Substitutions in a minibinder against a DUF3052 domain-containing protein

The target was a DUF3052 domain-containing protein from Bacillales.

Target sequence: MGLVKKLLIKNNVHVAVVNAPESFSLPVEEFPEGVEVLPTLQPEMEFVLLFAENQAELQRYVPDILPKLKKAATLWVAYPKKSSKIKSDITRDSGWEILQEAGFVGVSLISIDDTWSAFRLRHESDRK

Starting minibinder sequence: SSEKMKRIKRIIFQIEELIDELKSLVEEFINAGGKELSEKDIRDFISDFRNLVEQILRKLRELIEVLQQ

Predicted structure:
């Protein structure tokens, strides 16, 4: 499955990518109809992908992102794999406290590439 | 207890989300099966499928542990 589908990007979604490495771009050829990557984070975002190398970056970016999420928005946080050269204090099981304290629960994990894993988080109030 | 029940509901929520992703992956693979699939396409499907199944199994184990407390 291509990356756009693994990230659950649907038709007509506006996407914000925050703090991405310079070399990263979403594969535009995979976009479903009407998808647009916004240059800046806007209110009522349906989809946000945040890159965070460590907890300090989570502390820096998460407070600006969370109040801009639409109800039931798709939120991914990409963090370094243990096998990468980037040292991180985020793991699958630890480092998520700022998001957990805000009511978010990690729900699934995918690989973006050799360097980055991405963890999808849902707010508990979005439970069906 | 109320806290135990909250943990159970959270784990079930996580399992439901993973199951929905697994269903989407399988549906896309079946829909593509009417076309010629490359060796890479098959490897990618197996890898993505294994990843989701492993996460589901991990959550089921967590649920069993909570139920035994």
């Amino acid at each position: 499955m291509g990356l756009v589908k693994k990230l659950l990007i649907k038709n007509n979604v506006h996407v914000a990518v925050v703090n991405a490495p310079e070399s990263f771009s979403l594969p535009v050829e995979e976009f479903p109809e009407g998808v647009e990557v916004l240059p800046t984070l806007q209110p009522e975002m349906e989809f946000v992908l945040l890159f965070a190398e460590n907890q300090a970056e989570l502390q820096r970016y998460v407070p600006d992102i969370l109040p801009k999420l639409k109800k039931a928005a798709t939120l991914w946080v990409a963090y370094p794999k243990k096998s990468s050269k980037i040292k991180s204090d985020i793991t699958r099981d630890s480092g998520w406290e700022i998001l957990q304290e805000a009511g978010f629960v990690g729900v699934s994990l995918i690989s973006i590439d050799d360097t980055w894993s991405a963890f999808r988080l849902r707010h508990e109030s979005d439970r069906k | 207890s109320s806290e135990k029940m909250k943990r159970i509901k959270r784990i079930i929520f996580q399992i439901e989300e993973l199951i929905d992703e697994l269903k989407s992956l399988v549906e896309e693979f079946i829909n593509a099966g009417g076309k010629e699939l490359s060796e890479k396409d098959i490897r990618d499907f197996i890898s993505d499928f294994r990843n989701l199944v492993e996460q589901i199994l991990r959550k089921l184990r967590e649920l069993i542990e909570v139920l035994q407390q």

All structures and effects on binding described here came from computation, and none was measured.

1. With K9->S/L52->Y, predicted affinity rose over the starting sequence, and this variant became the working design. In the binder's first helix, K9 had only grazed target R127, whereas S9 hydrogen-bonded to it, including through the backbone, and binder E16 gained a salt bridge to the same arginine. In the second helix, L52 had lacked a lasting contact, and Y52 just reached target I110. Removing a positive charge beside R127 may have helped, although neither substitution was tested alone.

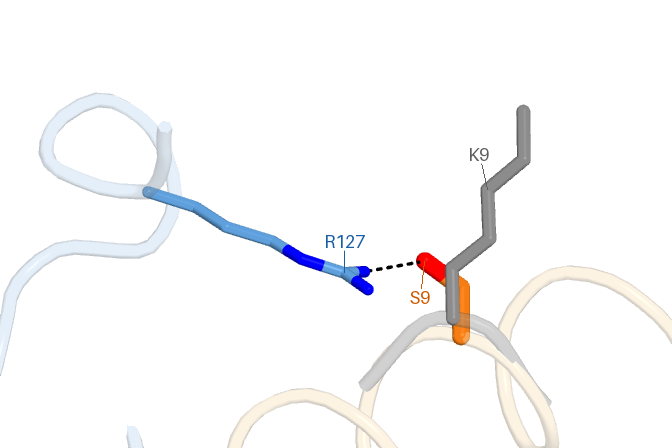
K9->S beside target R127, with the old side chain in gray, the new one in orange and the target in blue. Only one of the repeated predictions is pictured each time, with dashes for its possible hydrogen bonds; a bond that most other predictions lack is treated as absent in the text.

2. D48->K/Y52->S, both in the second helix, ranked far worse than the working design and shifted the binding pose. D48 had hydrogen-bonded to the backbone of target M1 and formed a salt bridge with target K6. K48 only brushed M1, and S52 lost the tyrosine's light touch on I110. Setting a lysine where an acid had faced a lysine was a plausible cause, though the loss of the ring could also have contributed.

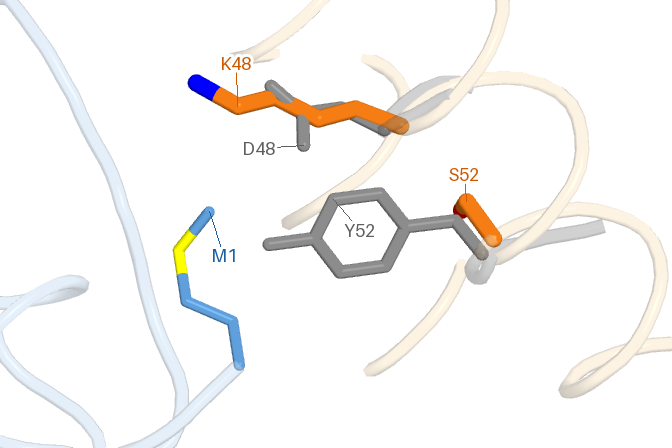
D48->K/Y52->S with target M1, the old binder superimposed on the new pose.

3. E16->M/E21->Q lowered predicted affinity sharply and was discarded. In the first helix, E16 had paired with target R127, while E21 had paired with target R120, hydrogen-bonded to S108 and rested against L8. M16 found no stable partner, Q21 kept only faint contacts, and binder S9 lost its bonds to R127. Two acids facing arginines had been neutralized together, which probably cost electrostatic attraction.

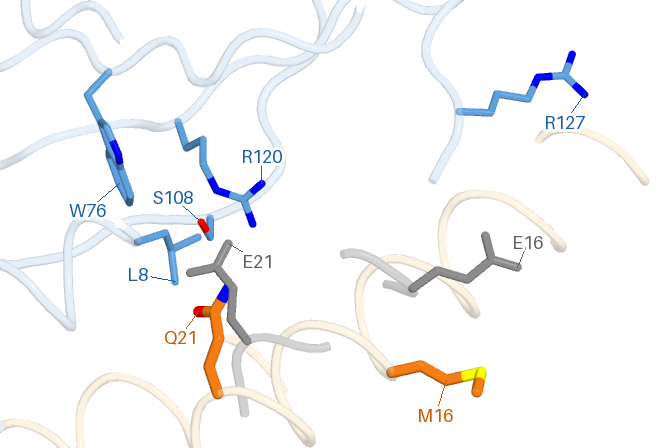
E16->M/E21->Q with target L8, W76, S108, R120 and R127.

4. The variant E17->D/Q55->V ranked far worse, and no reliable complex was predicted. E17, in the first helix, had lain against target V107 and bridged both R120 and R122. Q55, in the second, had leaned on target L109 and hydrogen-bonded to its backbone. Aspartate keeps the charge with less reach, and valine has no side-chain group for hydrogen bonding, so either could have weakened the interface.

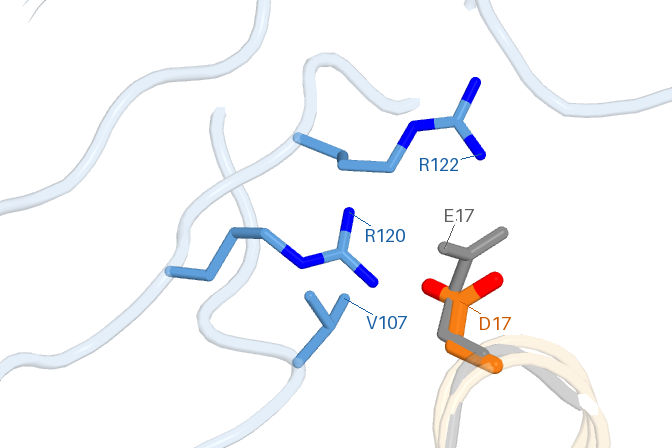
E17->D with target V107, R120 and R122, the variant superimposed on the earlier pose.

5. For S9->N/L18->S, both in the first helix, predicted affinity fell steeply and the binder's placement became uncertain. S9 had bonded to target R127, and L18 had covered V107 and S108 on a target strand. A small polar serine would leave much of that patch bare, a likely penalty, though its share could not be separated from that of the asparagine.

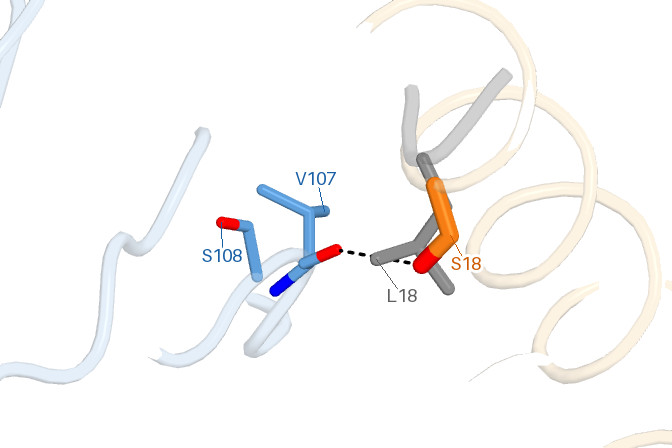
L18->S with target V107 and S108.

6. E16->D/E17->K ranked far below the working design and gave no dependable pose. These first-helix glutamates had together engaged target R127, R120 and R122. Position 16 stayed acidic but became shorter, while position 17 reversed its charge in front of two arginines. Repulsion there seemed the likelier explanation.

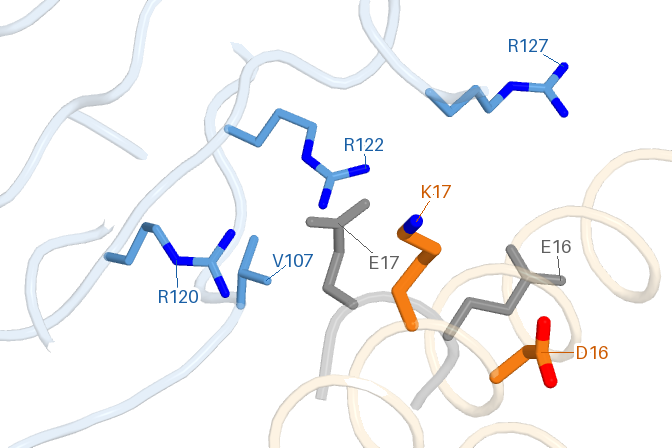
E16->D/E17->K with target V107, R120, R122 and R127.

7. N51->F/Q55->I brought a large fall in predicted affinity, with no trustworthy model of the complex. The two original amides, a turn apart on the second helix, had both hydrogen-bonded to the backbone of target L109. Phenylalanine and isoleucine side chains cannot replace such bonds, and burying backbone polar groups without partners would be expected to be costly.

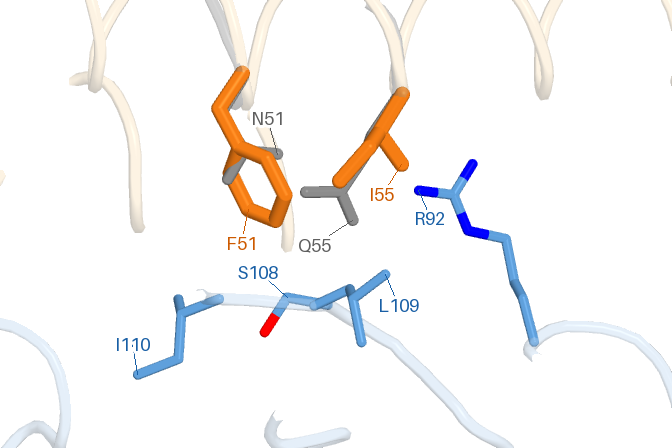
N51->F/Q55->I with target R92, S108, L109 and I110, the variant superimposed on the earlier pose.

8. E21->W/N51->F also ranked far worse, and the binder could not be placed with confidence. The first substitution removed the group that had bonded to target S108 and R120, and the second removed an amide directed at the L109 backbone. Large aromatic rings presumably suited one or both of these polar sites poorly.

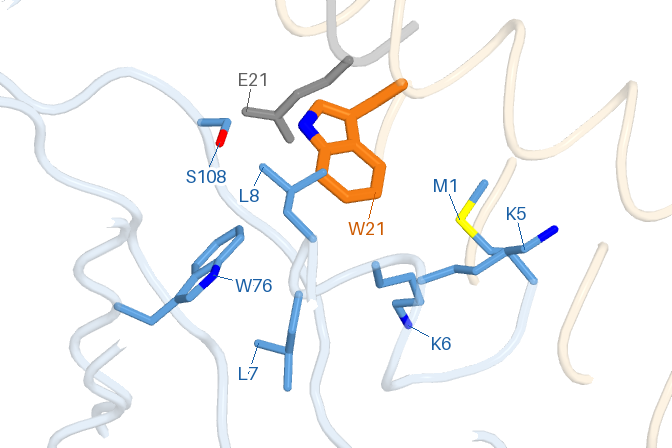
E21->W with target M1, K5, K6, L7, L8, W76 and S108.

9. Under Q14->F/L18->R, predicted affinity dropped greatly and the binder moved to another pose. From the first helix, Q14 had contacted target V105 and hydrogen-bonded to the backbone of G106, while L18 had covered V107 and S108. Afterwards F14 merely skimmed target S83, and R18 lay near the similarly charged K81. Losing a backbone bond and a nonpolar contact together probably released the helix from the strand.

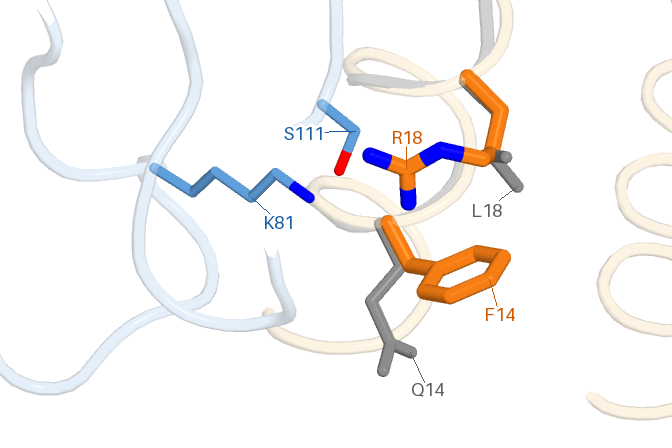
Q14->F/L18->R with target K81 and S111, the old binder superimposed on the new pose.

10. The single substitution Q55->N ranked far worse. The pose changed, and N55 made no persistent contact with the target, where Q55 had both touched L109 and bonded to its backbone. The two side chains differ by one methylene group, so the length of this second-helix residue appeared to matter even when its amide was preserved.

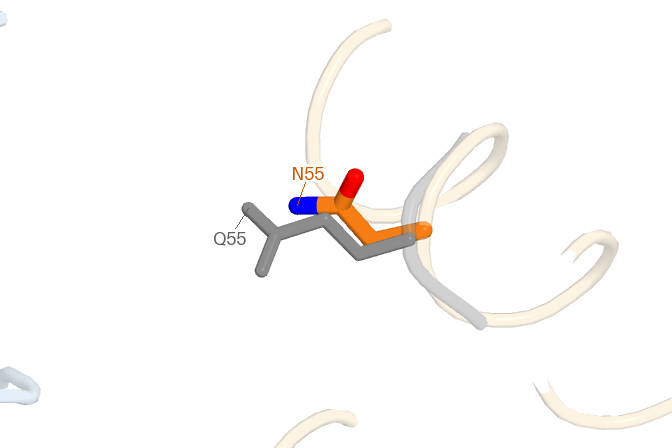
Q55->N, with the old binder superimposed on the new pose and no target residue near enough to be drawn.

11. With K6->R/R10->I/E28->D, all in the first helix, predicted affinity rose, and the variant became the working design. Binder K6 had lacked a regular partner, but R6 took over the salt bridge to target E124 previously made by R10. I10 kept the contact with target V105, which binder F13 now joined. D28 preserved the salt bridge to target K5 and added contact with M1. The gain came although S9 lost its backbone bond and E16 its salt bridge to target R127. A nonpolar side chain on V105, with the charge moved a turn away, may have fitted better, but no substitution was isolated.

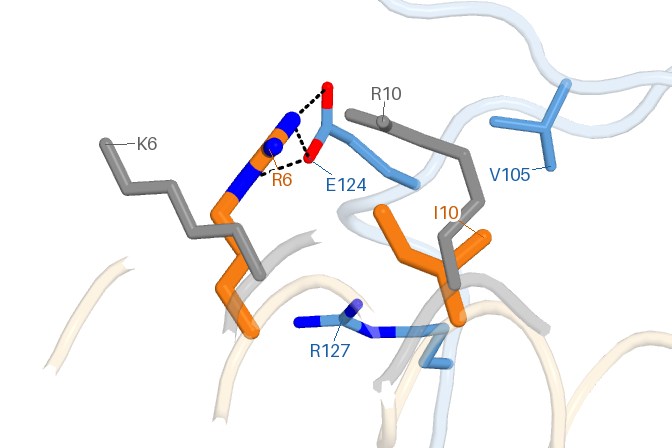
K6->R/R10->I with target V105, E124 and R127.

12. S9->K/E17->D/L25->V, again in the first helix, ranked worse and was set aside. K9 lost the serine's marginal contact with target R127, while V25 still touched M1, as leucine had. D17 kept its contact with target V107 and its salt bridge to R122, but no longer paired with R120. Binder E21 also lost contact with target L8. Aspartate at 17 was thus compatible with a modelled complex, although its shorter reach may have contributed to the decline.

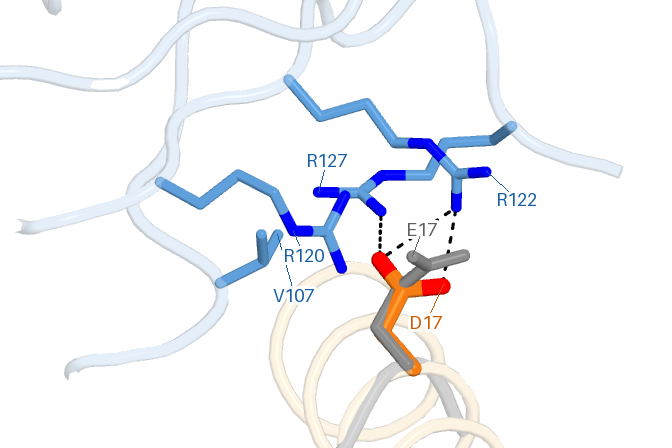
E17->D with target V107, R120, R122 and R127.

13. Predicted affinity fell heavily with Q55->N/R58->M, and no credible pose emerged. In the second helix, R58 had formed a salt bridge with target D93 while lying against the positively charged R92. Methionine removed the attraction along with any repulsion. Since Q55->N had already been damaging alone, the result said little about position 58.

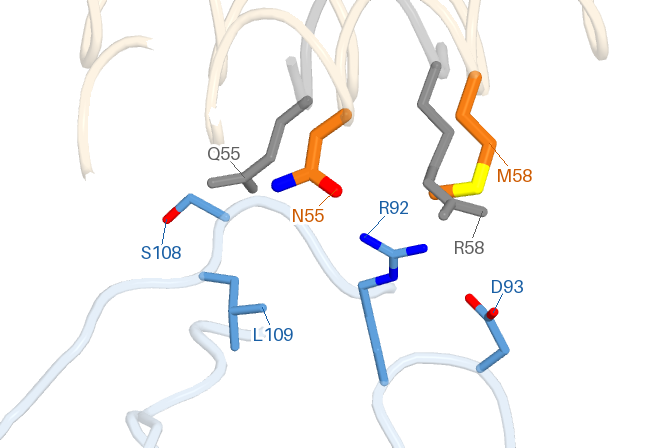
Q55->N/R58->M with target R92, D93, S108 and L109.

14. L18->E alone ranked far worse and left the complex without a reliable structure. The first-helix leucine had rested against target S108, beside V107. A carboxylate there would probably have to shed water without gaining a good partner. This agreed with the losses in the variants carrying serine or arginine at 18, and suggested a need for a nonpolar side chain.

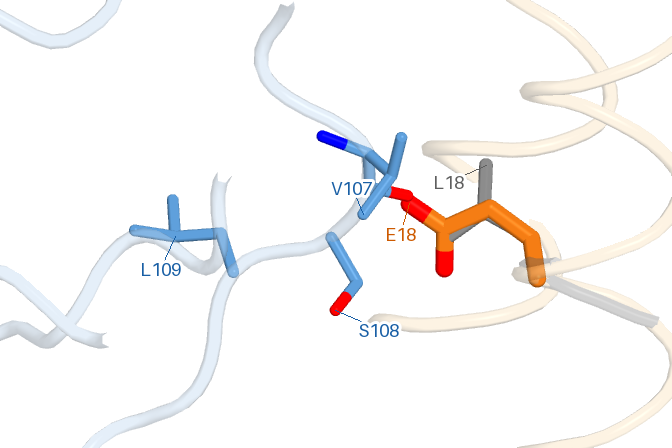
L18->E with target V107, S108 and L109.

15. S24->I alone raised predicted affinity and was carried into the working design. The serine, in the first helix, had scarcely reached target M1, whereas isoleucine settled against it alongside binder L25 and D28. Binder Y52 also made firmer contact with target I110. A larger nonpolar surface around the methionine was the likely source of the gain.

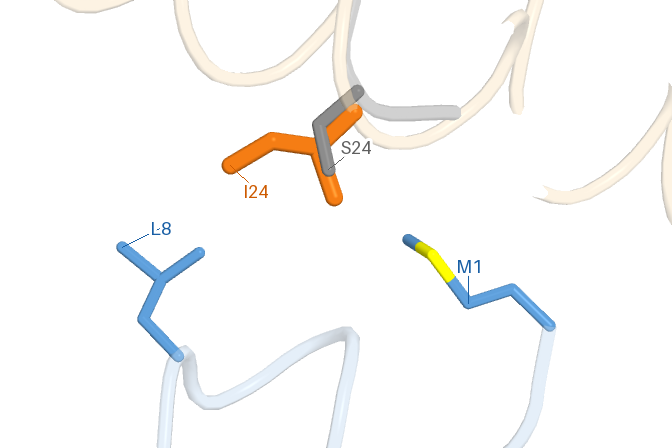
S24->I with target M1 and L8.

16. F13->I/R58->H ranked far worse than the new working design. In the first helix, the ring of F13 had spanned target V105, R122 and R127, but I13 only grazed R122. In the second, H58 touched target R92 and lacked the salt bridge to D93. Binder Y52 lost its hold on I110, and a new salt bridge from binder D20 to target K128 did not compensate. Aromatic rings stack well against arginines, so the missing ring was a plausible cause, as was the missing charge at 58.

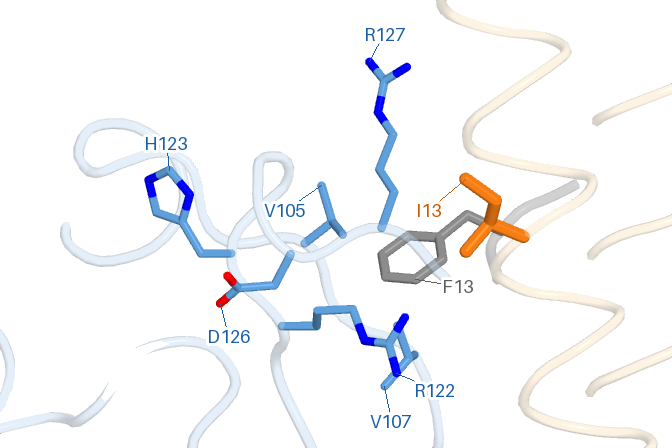
F13->I with target V105, V107, R122, H123, D126 and R127.

17. A large drop in predicted affinity followed E21->Q/Q55->N/R58->I. Q21 still touched target L8 and hydrogen-bonded to S108, but a neutral hydrogen bond replaced the salt bridge to R120. N55 lost target L109 and only brushed R92, and I58 lost the pairing with D93. Both helices gave up polar interactions, though Q55->N might have been sufficient to explain the fall.

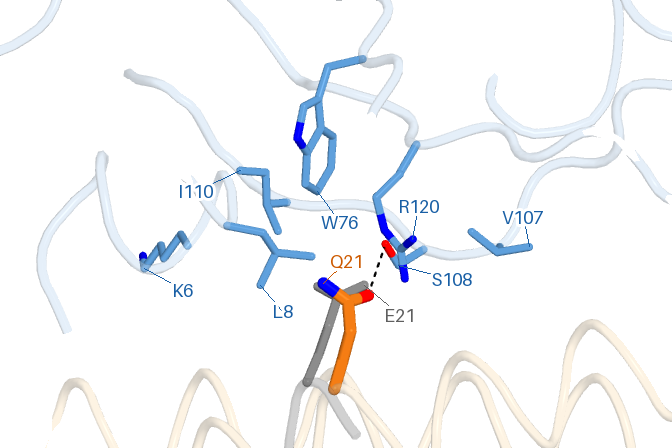
E21->Q with target K6, L8, W76, V107, S108, I110 and R120.

18. S2->A left predicted affinity essentially unchanged and was not retained. Neither serine nor alanine at the start of the first helix engaged the target, consistent with a position outside the interface.

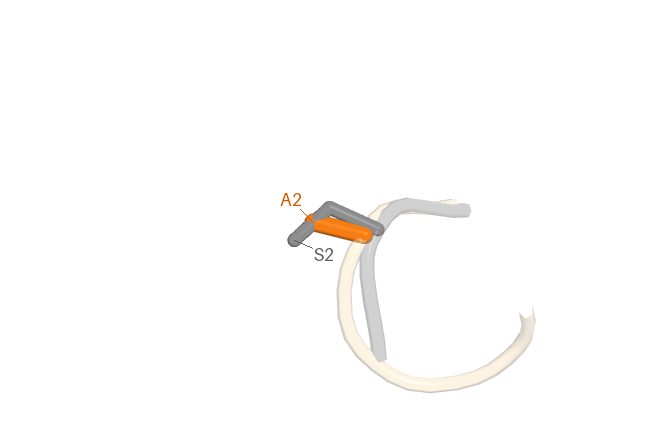
S2->A, with no target residue near enough to be drawn.

19. I10->L/Q55->N ranked far worse. L10 lay against target E124 instead of V105, binder R6 lost its salt bridge to E124, and binder F13 left V105 and R122. Here N55 did bond to the L109 backbone, and also to target R92, while binder K59 gained a bond to the G106 backbone. The disturbed first-helix contacts may have outweighed these bonds. Yet every variant with N55 had fared badly, and a missing L109 bond could not explain them all.

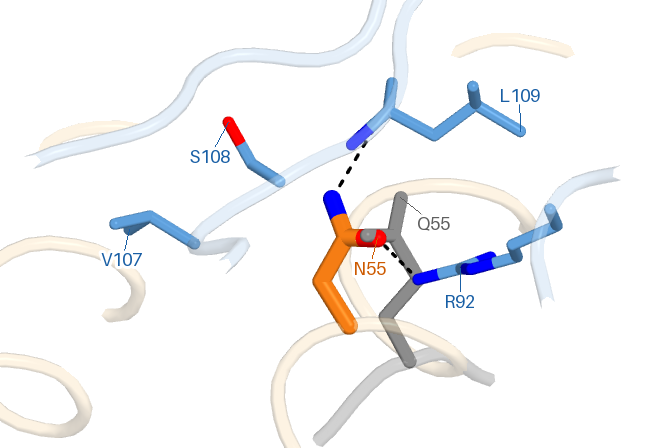
Q55->N with target R92, V107, S108 and L109.

The best design overall was variant 15, which carried K6->R/K9->S/R10->I/S24->I/E28->D/L52->Y. It ranked far better than the start, and its interface was predicted with confidence.

Final sequence: SSEKMRRISIIIFQIEELIDELKILVEDFINAGGKELSEKDIRDFISDFRNYVEQILRKLRELIEVLQQ

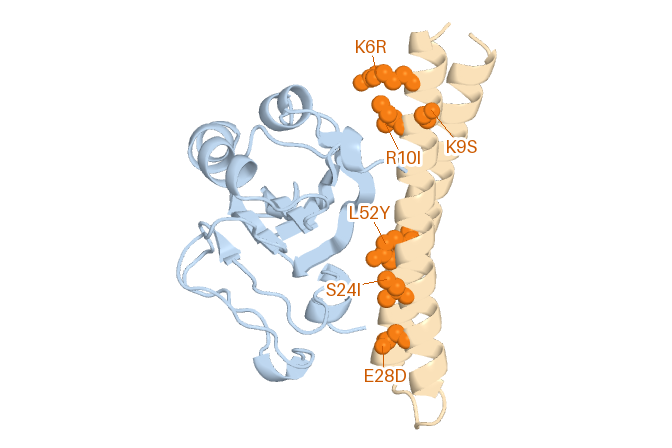
The final complex, with the target in pale blue, the binder in pale orange and the side chains that differ from the start as orange spheres.

The predictions favored a binder that followed the target strand from V105 to I110 with both nonpolar contacts and backbone hydrogen bonds. Binder I10 and F13 covered V105, L18 covered V107 and S108, and Y52 met I110, while the amides of Q14, N51 and Q55 bonded to the backbone at G106 and L109. Single substitutions gave the clearest support to leucine at 18, the full length of glutamine at 55, and a larger nonpolar residue at 24, against target M1.

Around that strand, the predictions favored complementary charges, although this evidence came from combined substitutions. Binder E17 and E21 faced target R120, with E17 also reaching R122. Acids at binder positions 28 and 48 met target K5 and K6, and arginines at 6 and 58 met target E124 and D93. The changes to avoid, by these predictions, were a polar or charged residue at 18, a shorter side chain at 55, hydrophobic replacements for the backbone-bonding amides, loss of the ring at 13, and neutralizing or reversing the acids at 17, 21 and 48.